# Mutating a nanobody against a GFA family protein

The target was a GFA family protein from an unclassified Defluviimonas, possibly a single domain of the full protein.

Target sequence: MRYEAEVFLHNGYICPCTICQRSTGQPAEITVLIRAGTLRYLKDEPKYYVSSADGKRGFCGTCRSRIVWQALRPDDDWLTNLTVGTLDRPGEVRVTRHIYADTQLP

The site lay largely on strands and loops, mixing aromatic and aliphatic side chains with charged ones. The binder was a 125-residue nanobody, numbered sequentially along its chain, as is the target.

Starting nanobody: QVQLQESGGGLVQAGGSLRLSCAASGHTSDIFGMGWFRQAPGKEREFVGAILVNYDMTSYADSVKDRFTISRDNAKNTVYLEMNNLKPEDTAVYYCAAALYSYYYYSAFRYAKYWGQGTQVTVSS

At the start, the nanobody's CDR2 lay against target F8, L33 and W78, while CDR3 reached target N81, R97 and I99. All structures and binding effects here were computed, and none was measured in a laboratory. Each round placed one nanobody mutation in the parent, the best design up to that point.

## 1. Y104R

Y104R, in CDR3, left predicted binding essentially unchanged. The tyrosine had hydrogen-bonded to target N81 and rested against I99, whereas arginine found no lasting partner. A new backbone hydrogen bond from binder R110 to target D75 may have offset the loss. The parent was kept.

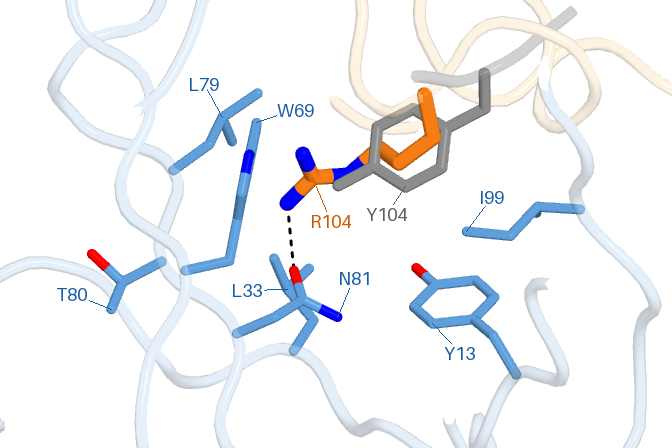
Y104R near target N81 and I99, with the old side chain in gray, the new one in orange and target residues in blue. Only one of the repeated predictions is pictured each time, with dashes for its possible hydrogen bonds; the text counts only contacts that most of the models share.

## 2. S59F

S59F, in CDR2, gave a poorer predicted binder and was dropped. Serine had sat against target W78. With phenylalanine, the complex could not be modelled reliably, so crowding by the large ring is only a possible explanation.

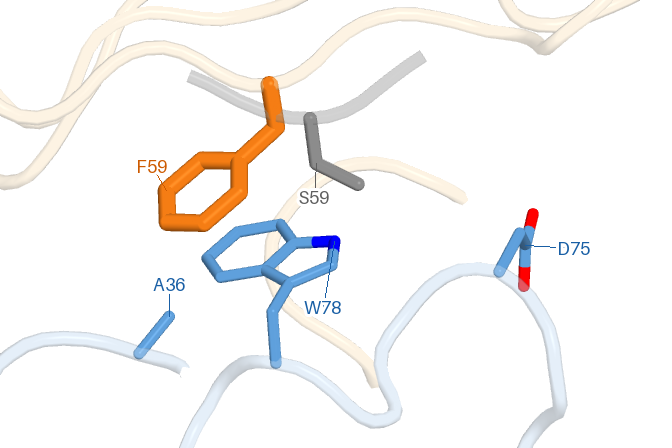
S59F with target A36, D75 and W78.

## 3. L52W

The predicted effect of L52W, also in CDR2, was negative. Tryptophan retained leucine's contacts with target W78 and L79 and added L33. However, binder Y55 and M57 both lost L33, and M57 lost A36. Despite gains elsewhere, the bulky ring seemed to displace its neighbors, and leucine stayed.

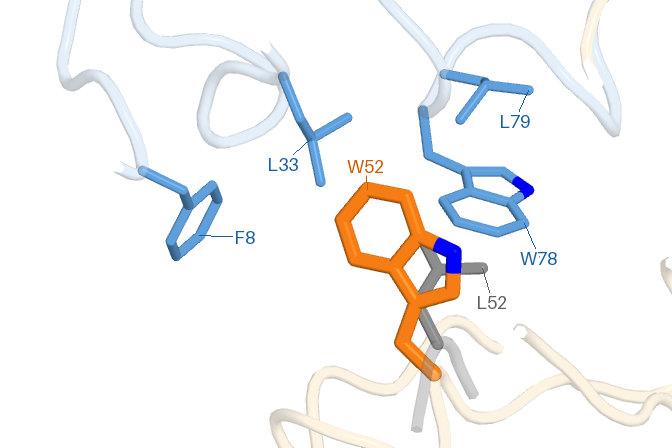
L52W among target F8, L33, W78 and L79.

## 4. N54S

N54S, in CDR2, improved predicted binding. Asparagine had only grazed target N11 and R97, and serine just brushed N11. The gains appeared in CDR3, where Y104 met target L79 and R110 made a backbone hydrogen bond to target D76. A smaller side chain may have let the loops settle more closely. This design became the parent.

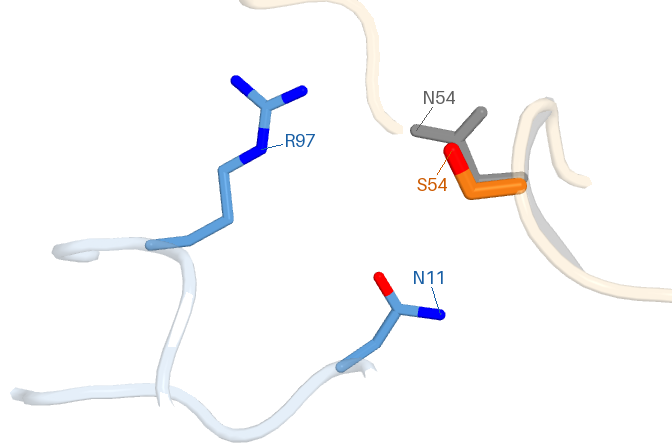
N54S beside target N11 and R97.

## 5. Y101Q

Y101Q, in CDR3, was predicted to destabilize the complex severely. Tyrosine had lain against target Y13, R97 and I99. Glutamine kept only R97, adding a backbone hydrogen bond there. Binder S29 lost its own bond to R97, and binder R110 came near the like-charged target R73. The broad aromatic face probably supported this part of the interface, and Y101 was retained.

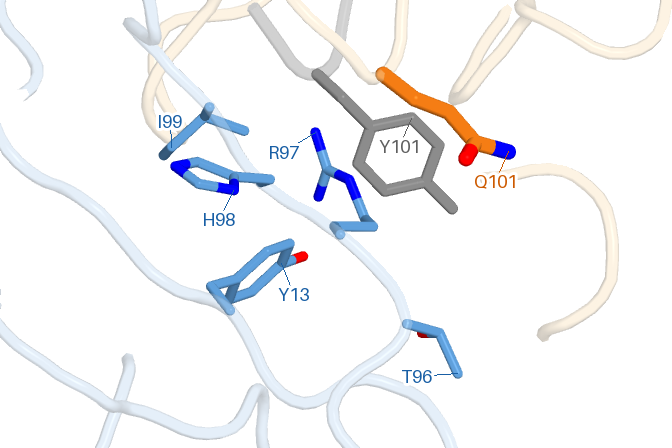
Y101Q with target Y13, R97 and I99.

## 6. A108R

A108R, in CDR3, reduced predicted binding. Alanine had made only glancing contact with target D76 and L79. Arginine formed a salt bridge with D76, hydrogen-bonded to the backbone of target D54 and touched W69. Meanwhile, binder S102 lost its backbone bond to target Y100, and binder Y104 and Y105 lost target L79 and N81, respectively. Accommodating the long side chain apparently cost the loop more than it gained, so the mutation was discarded.

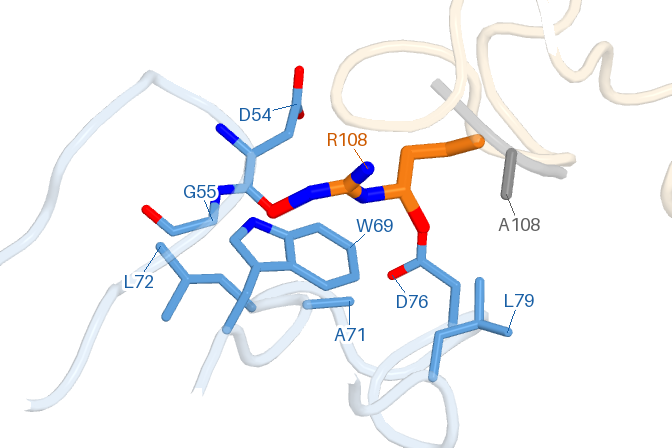
A108R near target D54, W69, D76 and L79.

## 7. A108P

A108P produced a better predicted binder. Proline settled against target L79, which alanine had hardly reached. Next door, binder S107 gained a hydrogen bond to target D54 and contact with R73, and binder F109 met target D76. Binder Y105 lost its contacts with target T31 and N81, and R110 its salt bridge to target D75. Proline's compact, nonpolar ring suits a leucine partner and may also have stiffened the loop. A108P joined N54S in the parent.

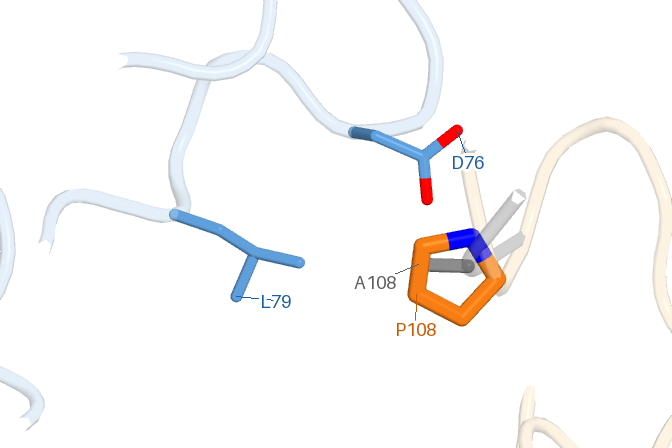
A108P beside target D76 and L79.

## 8. Y55V

Y55V, in CDR2, was predicted to stabilize the complex. Tyrosine had spanned target F8, H10 and N11, while valine touched only F8. Binder S54 now hydrogen-bonded to N11, although binder F32 lost target L33. Removing the ring plausibly opened N11 to the serine while preserving a hydrophobic contact. The mutation was carried forward.

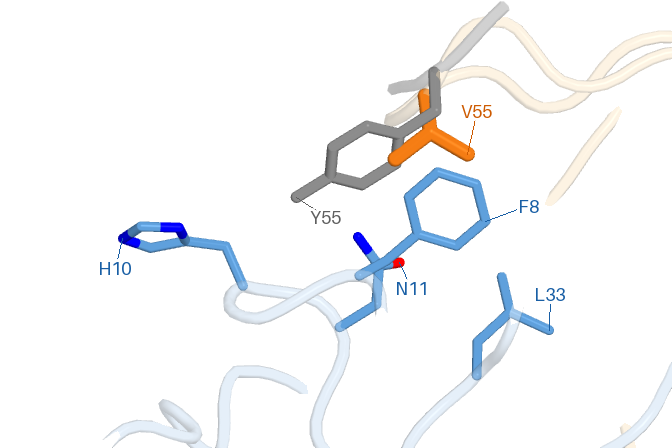
Y55V with target F8, H10 and N11.

## 9. D56L

D56L, in CDR2, was neutral for predicted binding and was not adopted. Aspartate had been at the fringe of target R35, and the leucine variant made a backbone hydrogen bond to it. Such a bond needs no particular side chain, and leucine itself found nothing to bury against.

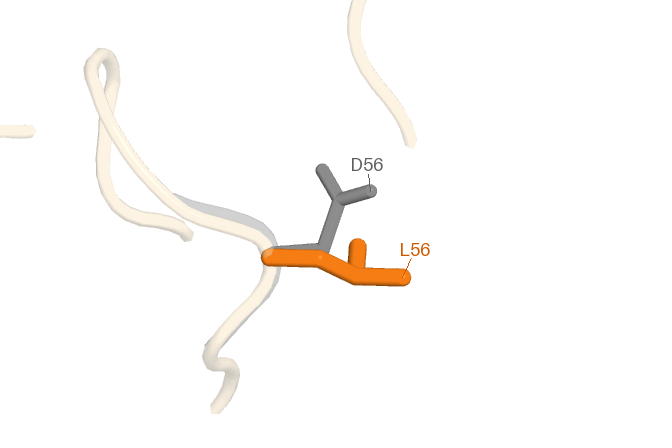
D56L, with no target residue near enough to be drawn.

## 10. S29N

Predicted binding was about the same with S29N, in CDR1. Both residues made a backbone hydrogen bond to target R97, which may explain why swapping these polar side chains mattered little. Serine remained.

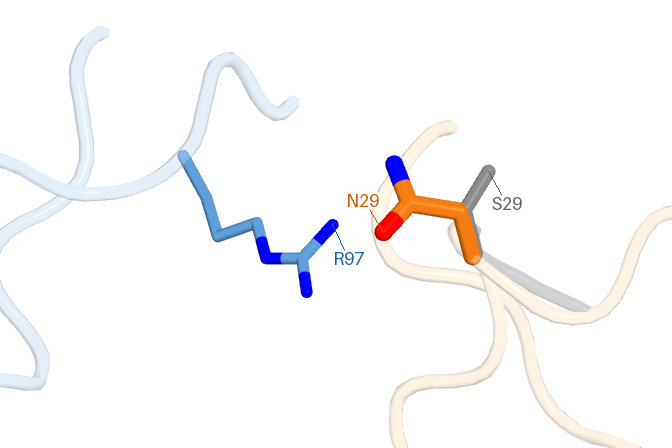
S29N beside target R97.

## 11. L52R

L52R was expected to hurt binding substantially. Arginine gave up leucine's contact with target W78, instead touching L33 and hydrogen-bonding to Y13. The nanobody shifted on the target: its M57 also lost W78, its F47 moved from target D75 to P74, and its S107 left target R73. The broad guanidinium group probably could not fit without this rearrangement. The parent stood.

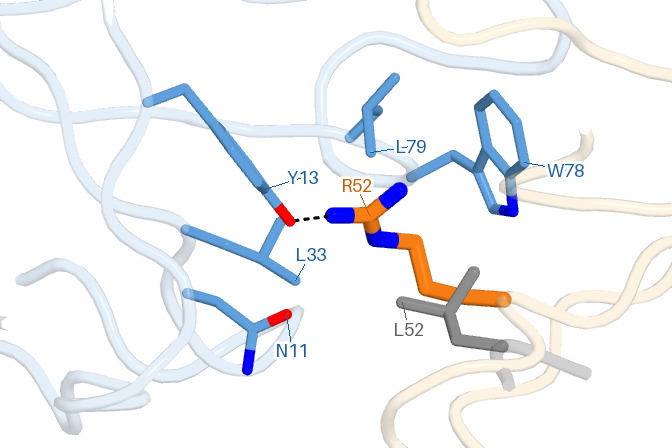
L52R among target Y13, L33 and W78.

## 12. Y105S

Y105S, in CDR3, made no appreciable difference to predicted binding. Tyrosine had contacted target C15, C20, W69 and I99 and hydrogen-bonded to E29, whereas serine only skimmed target D54, W69 and I99. The contacts did not explain why so large a loss was tolerated. Tyrosine was kept.

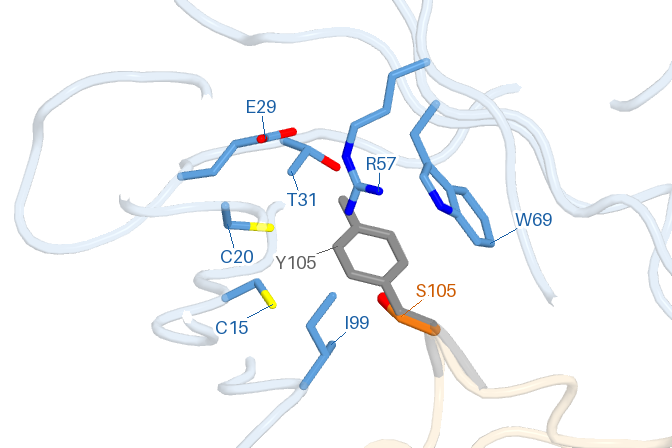
Y105S with target C15, C20, E29, W69 and I99.

## 13. Y105L

The predicted effect of Y105L was negative, and it was set aside. Leucine preserved contact with target C15, W69 and I99 but lost C20 and the bond to E29, while binder F109 gained target D75. Since serine had been tolerated without that bond, its loss was an insufficient explanation. Leucine's branched shape may have fitted awkwardly.

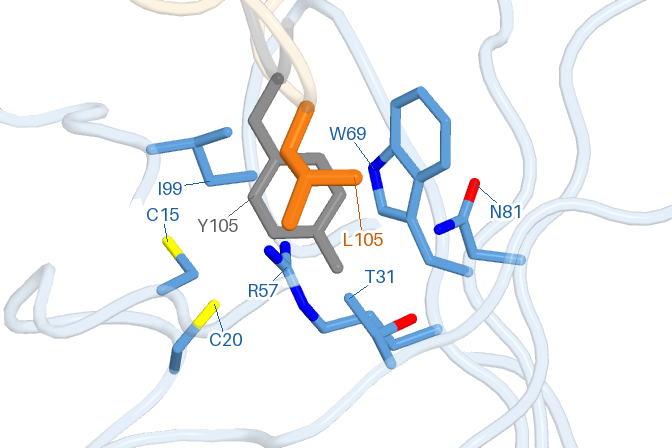
Y105L near target C15, C20, W69 and I99.

## 14. S59H

S59H left predicted binding level with the parent and was not retained. Histidine lay against target W78, as serine had. Unlike phenylalanine on an earlier parent, this smaller, more polar ring was accommodated, so the position did not appear to exclude all rings.

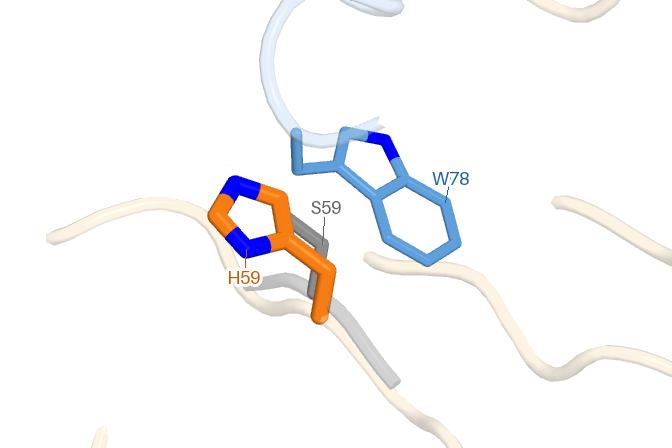
S59H beside target W78.

## 15. L52K

With L52K, predicted binding was essentially unchanged. Lysine traded leucine's contact with target W78 for L33 and hydrogen-bonded to target N11, while binder S54 lost that bond. Binder F32 and F109 gained target L33 and D75, respectively. Positive charge alone therefore seemed unlikely to explain the arginine result, and lysine's slimmer tip may have been easier to fit. Leucine was kept.

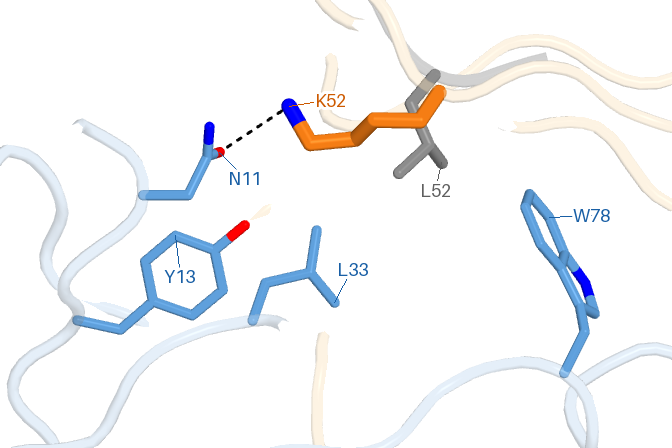
L52K with target N11, L33 and W78.

## 16. Y104F

The predicted effect of Y104F was neutral. Phenylalanine maintained contact with target Y13, W69, N81 and I99 but lost L79 and the hydrogen bond to N81. Binder Y105 took up a bond to N81 while losing some contact with target E29. As with arginine here, the tyrosine hydroxyl appeared dispensable. The parent was unchanged.

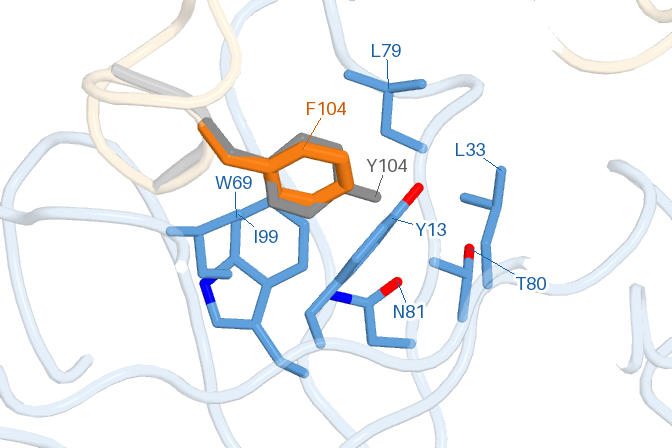
Y104F among target Y13, W69, L79, N81 and I99.

## The resulting design

The best design combined N54S, Y55V and A108P. It was a far better predicted binder than the starting nanobody, and its interface was modelled with confidence.

Final nanobody: QVQLQESGGGLVQAGGSLRLSCAASGHTSDIFGMGWFRQAPGKEREFVGAILVSVDMTSYADSVKDRFTISRDNAKNTVYLEMNNLKPEDTAVYYCAAALYSYYYYSPFRYAKYWGQGTQVTVSS

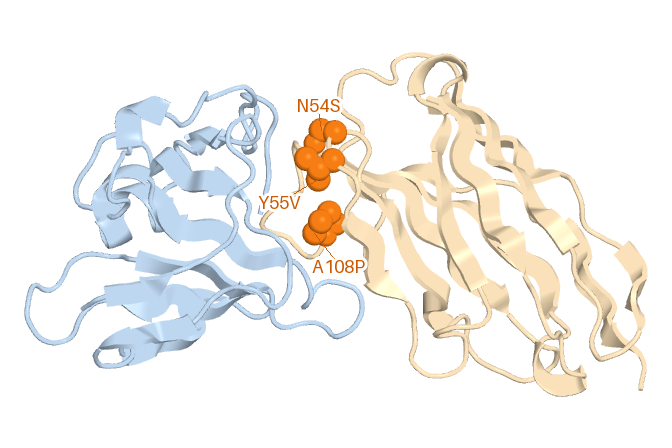
The whole final complex, with the target in pale blue, the nanobody in pale orange and the side chains that differ from the start as orange spheres.

## What the predictions favor

The predictions favored covering the target's hydrophobic surface without crowding it. Binder A50, L52, M57, S59 and F109 surrounded target W78, with M57 also reaching F8 and L33. Small side chains suited the neighboring edge: serine at binder 54 for target N11, and valine at 55 for target F8. In CDR3, the models favored tyrosine at 101 against target Y13 and R97, and proline at 108 against target L79.

Binder Y104 and Y105 covered target W69 and I99, yet each tolerated some replacement. Positions 29 and 56 were indifferent to the changes tried, and 59 accepted histidine.

The predictions argued against tryptophan or arginine at binder 52, phenylalanine at 59, glutamine at 101, leucine at 105 and arginine at 108. A new hydrogen bond or salt bridge tended to be a poor trade when the surrounding residues lost their hold on the target.